What stands out at this site is a phenylalanine that sits exposed on a target helix, ringed by lysines, arginines and a few polar residues. The target is a bacterial GIY-YIG domain-containing protein, and the binder is a 78-residue helical minibinder. Both structures and outcomes here are computed, so the labels reflect predicted interfaces, not measured affinities, and whether any design really binds is unknown.

Target sequence: MEEYRYFIYILSNQSRTVFYTGVTNDLTKRVNEHRNNLTKGFTSKYNIKDLLYYEIFRDINLAIAREKQIKGGSRKKKLELIESMNKDMEDLYLKCKKSDL
Starting design: DEEEKQKKVVLKILKEYKSPDDIDKVKDNLAKLIKEKPEYAEEAVKEILKYPKLSKEAKADLVDFVVSEWETVWYLNQ

Computed backbone of the complex, before any changes:
């Protein structure tokens, strides 16, 4: 029996000048899509590929509500969240991939 | 041209920003624009970054919001 997992996440560009928030049911796949420029527009132009933060949910409605809360908040609040998990703002993609997230 | 048309639409939304209390209203109108015309997102970011009445913090907040809203629309259209 497969457990349902939903993720909210924050990605940023290499210079850390744009932070975007999303929600997905497959974090590694979603981040890989961004890294391979499969999303046109902002991800291509801003080169937004680095995974800086994520939270795991079993309830899609809670994940969506959390994503909207973070998306609508300030950049300062996003940075505070990132610091709580990822003080050095390192790209977490390889860790995510190794953990089968 | 198309870029100038997009600029006018975005500026109409940004002109609603008179004080920091207007940030949520501006976000709501940008979200509506991007949902209906996702191709406007790039011009929206350009105009936000240039808009003199927005503080550095408000520009950052609005840019992050526009990028996130565009991604949501793109994801839903796949």
């Amino acid at each position: 029996m497969e457990e349902y997992r939903y993720f909210i996440y924050i990605l940023s560009n290499q210079s850390r000048t744009v932070f975007y928030t999303g929600v997905t049911n497959d974090l590694t796949k979603r981040v890989n899509e961004h890294r391979n420029n499969l999303t046109k527009g902002f991800t291509s132009k801003y080169n937004i590929k680095d995974l800086l933060y994520y939270e795991i949910f079993r309830d899609i409605n809670l994940a969506i509500a959390r994503e909207k809360q973070i998306k609508g908040g300030s950049r300062k609040k996003k940075l505070e969240l990132i610091e709580s998990m990822n003080k050095d703002m390192e790209d977490l993609y390889l860790k995510c991939k190794k953990s089968d997230l | 041209d198309e870029e100038e048309k997009q600029k006018k639409v975005v500026l109409k939304i940004l002109k609603e920003y008179k004080s920091p209390d207007d940030i949520d209203k501006v976000k709501d109108n940008l979200a509506k624009l991007i949902k209906e015309k996702p191709e406007y997102a790039e011009e929206a970011v350009k105009e936000i970054l240039k808009y003199p009445k927005l503080s550095k913090e408000a520009k950052a907040d609005l840019v992050d919001f526009v990028v996130s809203e565009w991604e949501t629309v793109w994801y839903l259209n796949q």

The phenylalanine is the target's Phe42. In the starting model, binder residues Ala41 and Val45 on helix 3 and Val67 and Trp70 on helix 4 pack against it. Helix 4 carries most of the remaining interface. Its Asp64 pairs with the target's Arg75, Glu69 with Lys71 and Glu71 with Arg30, while Ser68 hydrogen-bonds to the backbone of Thr21 on a target strand. Each design below changes one binder residue in the parent, the best design so far.

The first swap is E69D, in the middle of helix 4. Binding to the target under E69D is predicted to be impaired, by a clear margin. In the parent, Glu69 packs on the target's Lys71 and forms a salt bridge with it. Asp69 keeps the negative charge but hardly reaches the lysine, and binder Trp74 also loses its packing on Thr39. The likely reason is length: aspartate is one carbon shorter.

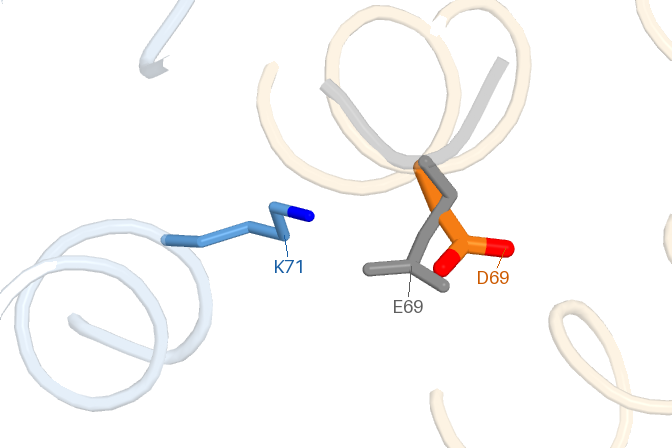
E69D at the target's Lys71, with the old side chain in gray, the new one in orange and the target in blue. In every panel, a dashed line is a polar contact in that particular model; the text counts only contacts that most of the models share.

E42K is on helix 3, at the edge of the Phe42 patch. The E42K variant shows essentially unchanged predicted binding to the target. Glu42 makes only slight contact with Phe42 and Lys45 of the target. Lys42 packs on Phe42 but brings a positive charge close to Lys45. The extra packing and the like charges may offset each other. The parent stays as it is.

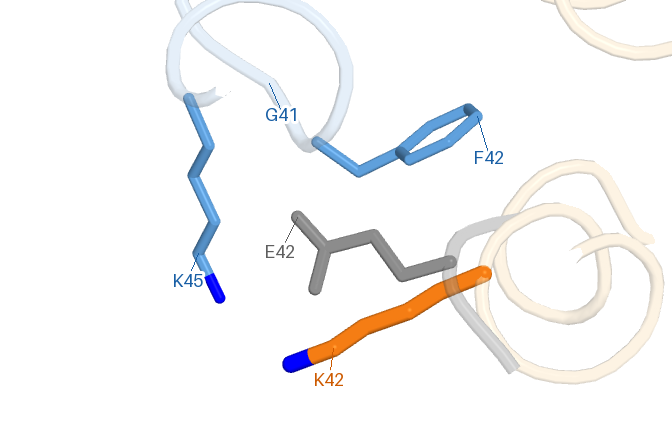
E42K beside the target's Gly41, Phe42 and Lys45.

S68K puts a long, charged side chain on helix 4 where a small one sits against the target's strand. With S68K in place, predicted binding to the target is much weaker than for the parent. Ser68 packs on Tyr20 and Lys71 and hydrogen-bonds to the backbone of Thr21. For the lysine variant, the model finds no placement it can trust, so there are no new contacts to read. Bulk, and a positive charge near Lys71, are the probable problems.

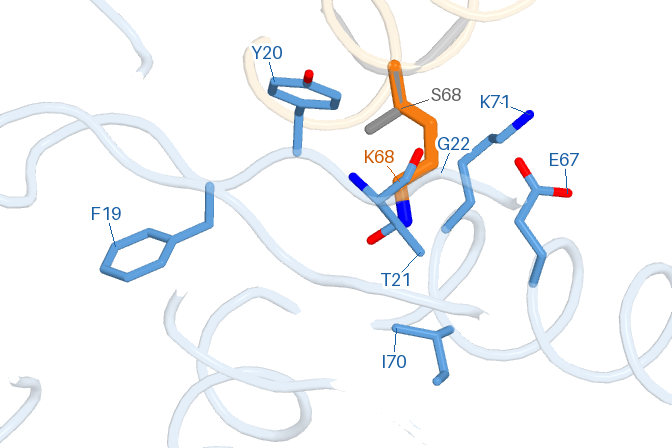
S68K laid onto the parent's pose, near the target's Phe19, Tyr20, Thr21, Gly22, Glu67, Ile70 and Lys71.

D64H is one helical turn earlier. Binding to the target under D64H is predicted to be severely impaired. Asp64 does three things in the parent: it hydrogen-bonds to the backbone of the target's Phe19, packs on that residue, and forms a salt bridge with Arg75. With histidine the modelled complex is no longer reliable. Losing the negative charge that faces Arg75 is the simplest explanation.

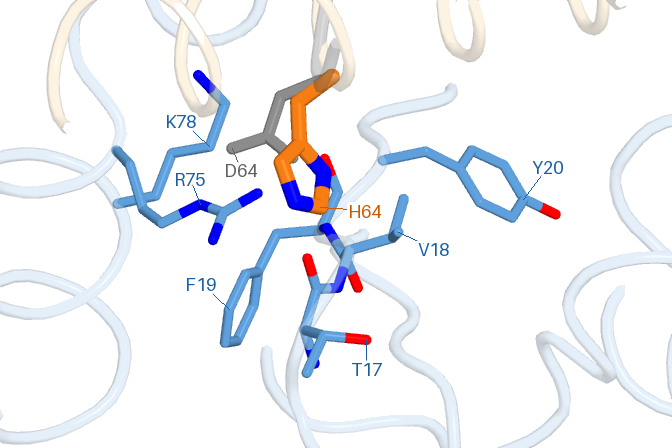
D64H laid onto the parent's pose, near the target's Thr17, Val18, Phe19, Tyr20, Arg75 and Lys78.

E42L returns to helix 3 with a greasy side chain in place of the glutamate. The E42L variant shows greatly reduced predicted binding to the target. This is not what the contacts suggest, since Leu42 packs on both Phe42 and Lys45, where Glu42 hardly touches either. Nothing in the modelled contacts explains the drop.

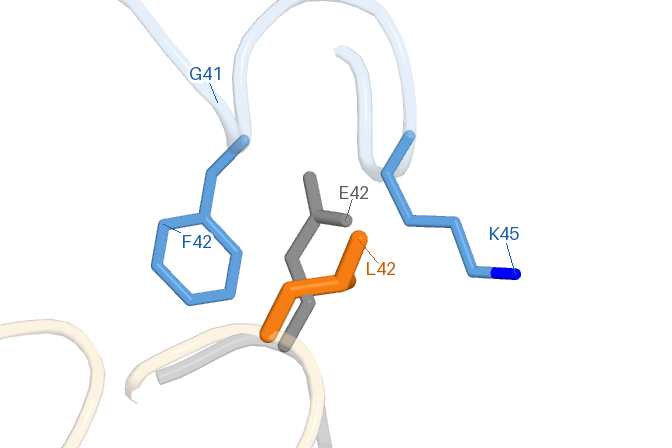
E42L beside the target's Gly41, Phe42 and Lys45.

E71R reverses the charge near the end of helix 4. With E71R in place, predicted binding to the target is far weaker than for the parent. Glu71 packs on the target's Tyr20 and His34 and forms a salt bridge with Arg30. The arginine variant has no dependable modelled pose. Replacing an attractive pair with two positive charges is a plausible cause.

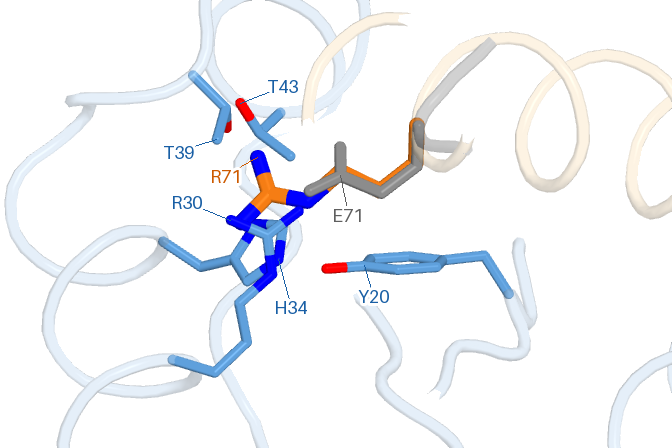
E71R laid onto the parent's pose, near the target's Tyr20, Arg30, His34, Thr39 and Thr43.

E69M keeps roughly the length of the glutamate at position 69 but drops its charge. Binding to the target under E69M is predicted to be impaired, again clearly. Met69 still packs on the target's Lys71, but the salt bridge is gone, and so is Trp74's packing on Thr39. Contact with the lysine's chain apparently doesn't make up for the missing charge.

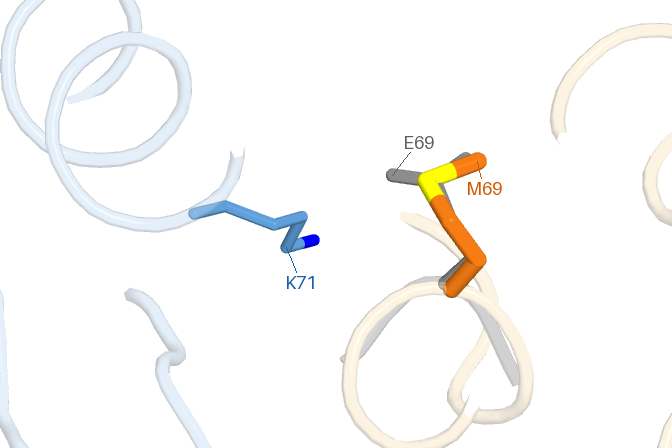
E69M at the target's Lys71.

W70F trims the large aromatic residue that lies over the Phe42 patch. The W70F variant shows about the same predicted binding to the target as the parent. Trp70 packs on the target's Lys40, Gly41 and Phe42, whereas Phe70 packs on Phe42 and Thr43. Binder Thr72 gains a hydrogen bond to the target's Glu67, and Trp74 loses Thr39. An aromatic ring remains on Phe42, which may be why little changes. The tryptophan stays in the parent.

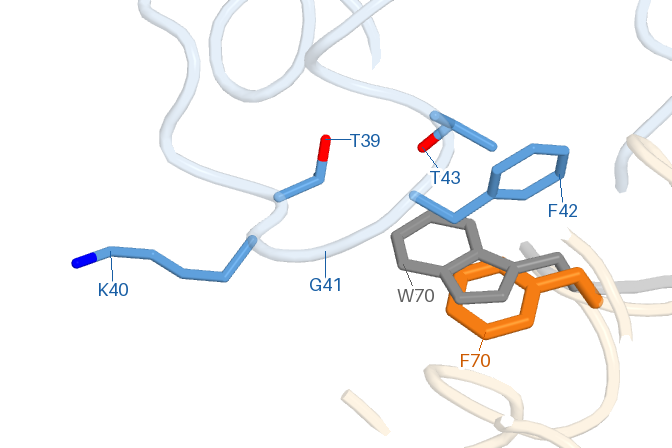
W70F over the target's Thr39, Lys40, Gly41, Phe42 and Thr43.

F65M swaps an aromatic side chain for a flexible one on helix 4. With F65M in place, predicted binding to the target is clearly weaker than for the parent. Phe65 packs on the target's Lys71 and Gly72, while Met65 makes only faint contact with Lys71. Trp70 picks up Thr43, which doesn't seem to compensate. The flat, rigid ring probably suits this surface better than a thin, mobile chain.

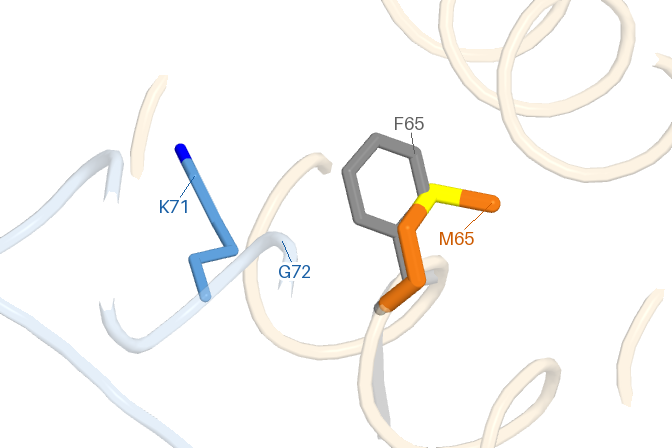
F65M near the target's Lys71 and Gly72.

S68T is a much gentler change than the earlier lysine, adding a single methyl group at position 68. Binding to the target under S68T is predicted to be impaired, and the loss is plain. Thr68 keeps the packing on Tyr20 and Lys71 and the hydrogen bond to the backbone of Thr21, and adds packing on Thr21. Elsewhere, Val67 trades Phe42 for Thr43, and Thr72 loses its hydrogen bond to Lys71. The contacts at position 68 look no poorer, so crowding by the extra methyl is only a tentative reason.

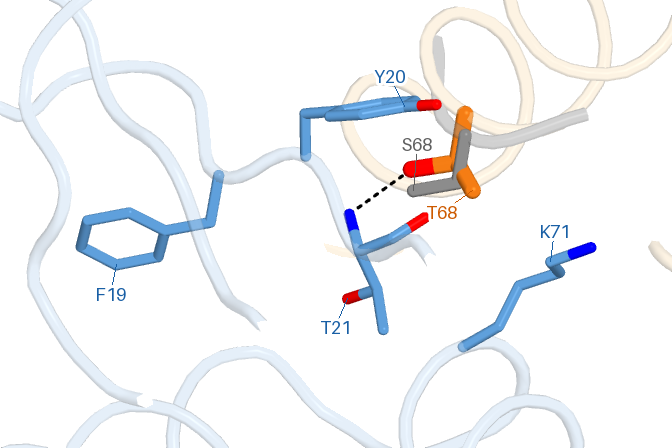
S68T against the target's Phe19, Tyr20, Thr21 and Lys71.

D64N keeps the shape of the aspartate and removes only its charge. The D64N variant shows greatly reduced predicted binding to the target. As with histidine, the model doesn't arrive at a pose worth trusting. Asparagine can still hydrogen-bond, so the missing charge opposite Arg75 is again the likely culprit.

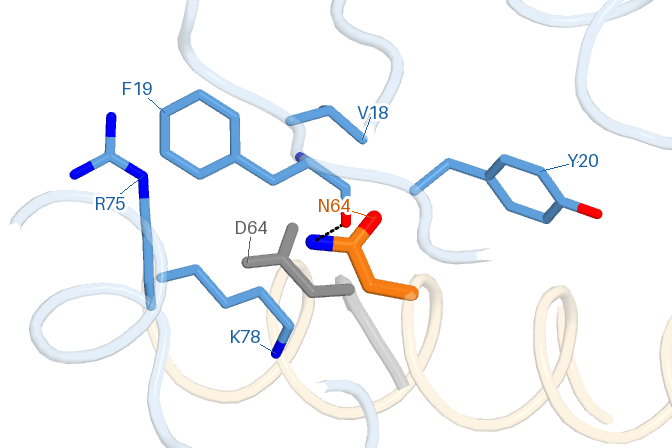
D64N near the target's Val18, Phe19, Tyr20, Arg75 and Lys78.

V67F enlarges a hydrophobic residue in the middle of the interface. With V67F in place, predicted binding to the target is about the same as for the parent. Val67 packs on the target's Val18, Tyr20 and Phe42. Phe67 keeps all three and adds Thr43, Tyr46 and Ile48. The model doesn't reward this wider contact, and the contacts don't say why. Valine stays.

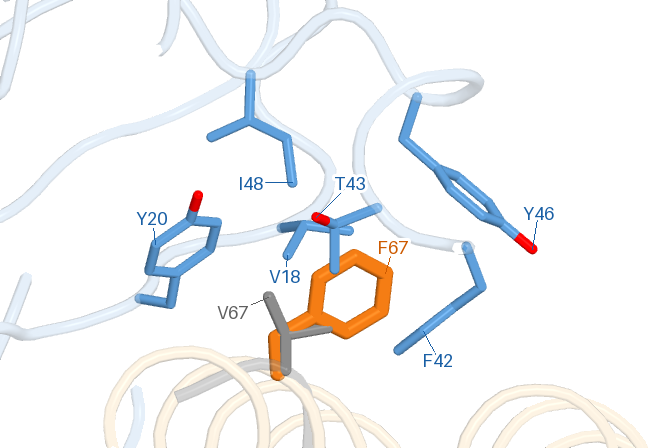
V67F among the target's Val18, Tyr20, Phe42, Thr43, Tyr46 and Ile48.

W70Y tries the remaining large aromatic at position 70. Binding to the target under W70Y is predicted to be improved. Tyr70 packs on the target's Gly41, Phe42 and Thr43, giving up Trp70's contact with Lys40. Binder Tyr75 gains a hydrogen bond to His34, although Val67 loses Phe42. A smaller ring that also carries a polar hydroxyl may suit a patch that mixes Phe42 with Thr43. W70Y is carried forward, so the parent now has Tyr70.

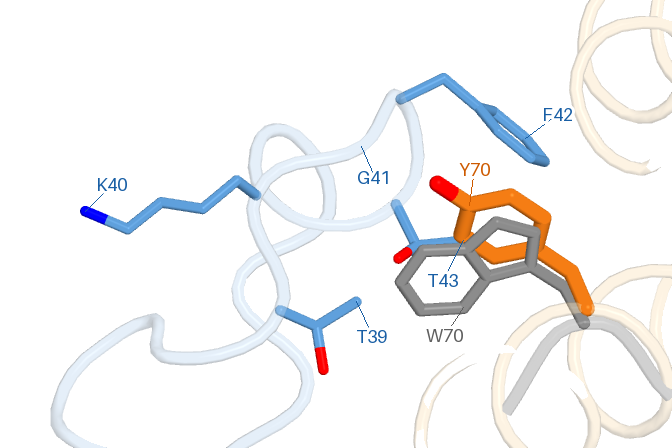
W70Y over the target's Thr39, Lys40, Gly41, Phe42 and Thr43.

E71Y is built on that parent, where Glu71 packs on the target's Tyr20 and Thr43 and hydrogen-bonds to Thr43. The E71Y variant shows greatly improved predicted binding to the target. Tyr71 keeps those contacts, including the hydrogen bond, and adds packing on His34 and Thr39, while Ser68 loses its packing on Tyr20. A broad aromatic ring with a hydroxyl can plausibly cover this mixed surface better than a glutamate. E71Y joins W70Y in the parent.

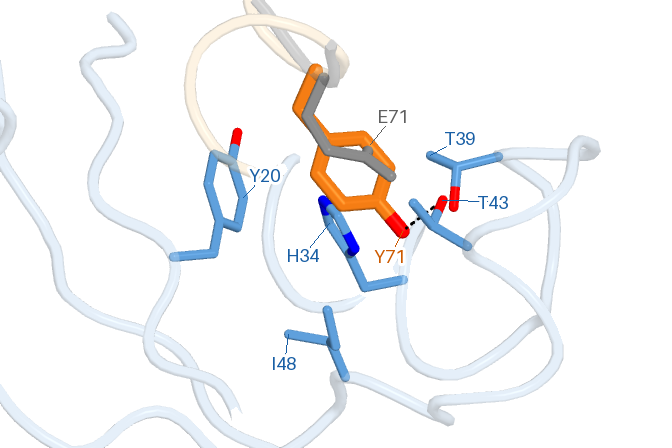
E71Y among the target's Tyr20, His34, Thr39, Thr43 and Ile48.

A41M lengthens a small helix 3 residue that faces Phe42. With A41M in place, predicted binding to the target is about the same as for the parent. Both side chains pack on Phe42. Val63 gains the target's Val18, while Tyr70 and Tyr71 each lose packing on Thr43. These gains and losses may cancel out, and alanine stays.

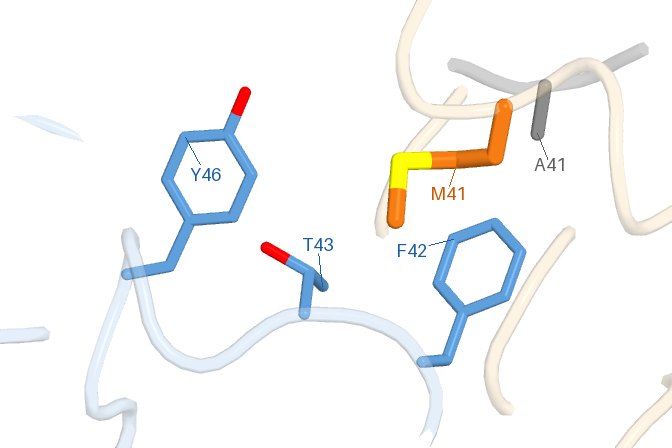
A41M near the target's Phe42, Thr43 and Tyr46.

S68Q puts a longer but uncharged side chain at position 68. Binding to the target under S68Q is predicted to be severely impaired. Gln68 keeps the hydrogen bond to the backbone of Thr21 and the packing on Lys71, and adds Tyr20. But Lys27 loses its hydrogen bond to the backbone of Gly72, and Asp61 loses its contacts with Ser74 and Arg75. The longer side chain probably disturbs the fit around it.

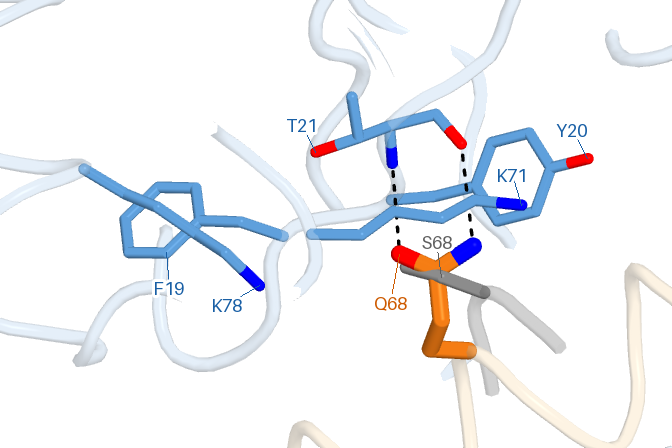
S68Q against the target's Phe19, Tyr20, Thr21, Lys71 and Lys78.

E69K reverses the charge opposite Lys71. The E69K variant shows greatly reduced predicted binding to the target. Lys69 has no stable contact with the target, the whole pose shifts, and Val45 and Phe65 lose their packing. Repulsion between two lysines fits this well.

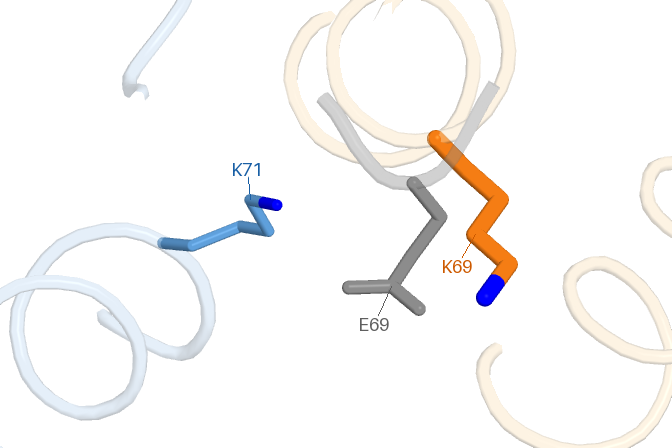
E69K at the target's Lys71.

Y70Q replaces the tyrosine over Phe42 with a polar, non-aromatic residue. With Y70Q in place, predicted binding to the target is much weaker than for the parent. Gln70 still packs on Phe42 and hydrogen-bonds to its backbone, but it loses Thr43, as does Tyr71. The lost ring is the likely reason, since hydrogen bonding alone doesn't rescue the design.

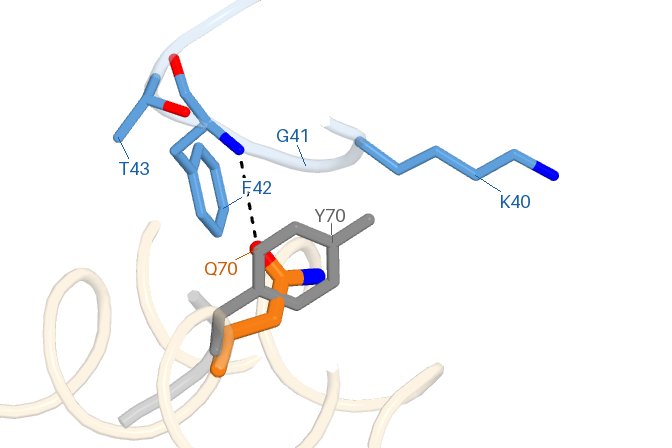
Y70Q over the target's Lys40, Gly41, Phe42 and Thr43.

Y71R puts arginine at position 71 again, this time in place of tyrosine. Binding to the target under Y71R is predicted to be severely impaired. Tyr71's packing on Tyr20, His34, Thr39 and Thr43 can't be compared with anything, because the variant yields no credible pose. A positive charge near the target's Arg30 is a reasonable suspect, as it is for E71R.

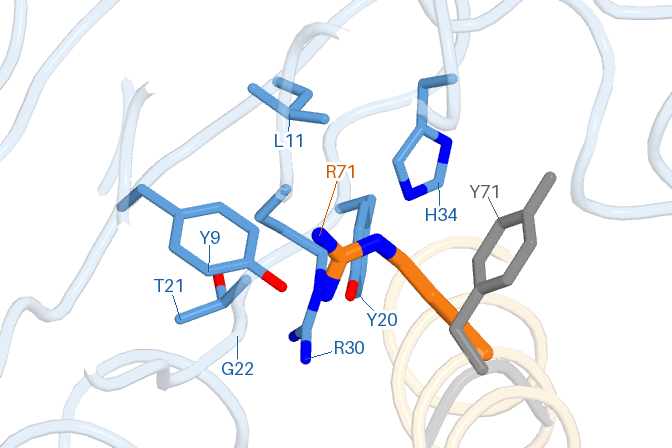
Y71R laid onto the parent's pose, near the target's Tyr9, Leu11, Tyr20, Thr21, Gly22, Arg30 and His34.

The best design overall is therefore the starting sequence with W70Y/E71Y, and it is predicted to bind far better than the start.

Final design: DEEEKQKKVVLKILKEYKSPDDIDKVKDNLAKLIKEKPEYAEEAVKEILKYPKLSKEAKADLVDFVVSEYYTVWYLNQ

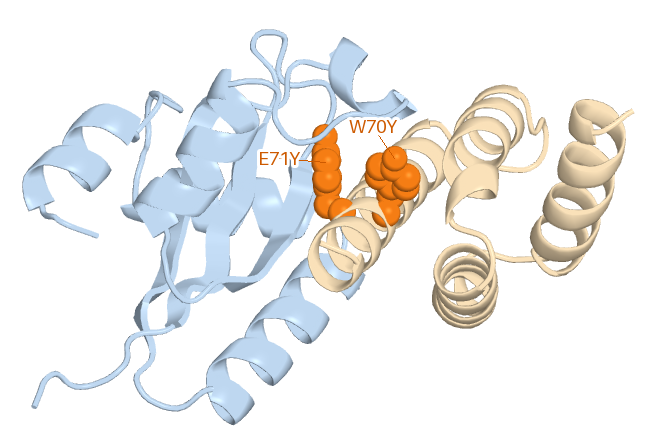
The whole final complex, with the target in pale blue, the binder in pale orange and the side chains that differ from the start as orange spheres.

Taken together, the predictions favor a binder whose helix 4 matches a positively charged, partly greasy surface. Position 64 needs an aspartate for Arg75 and the Phe19 backbone; neutral asparagine and histidine both fail there. Position 69 needs a negative charge with glutamate's reach for Lys71: aspartate is too short, methionine lacks the charge and lysine has the wrong one. Position 68 favors serine, and every larger residue tried there is predicted to do worse. Position 65 favors phenylalanine over methionine.

Position 70 needs an aromatic ring over Phe42, with tyrosine the best of those tried and glutamine a poor substitute. Position 71 favors tyrosine, tolerates glutamate and rejects arginine. Positions 41 and 67 accept a larger hydrophobic residue without any predicted gain. Position 42 accepts glutamate or lysine but not leucine, for reasons the contacts leave open. Above all, the predictions advise against placing positive charge opposite Lys71 or Arg30, and against judging a swap by its number of contacts alone.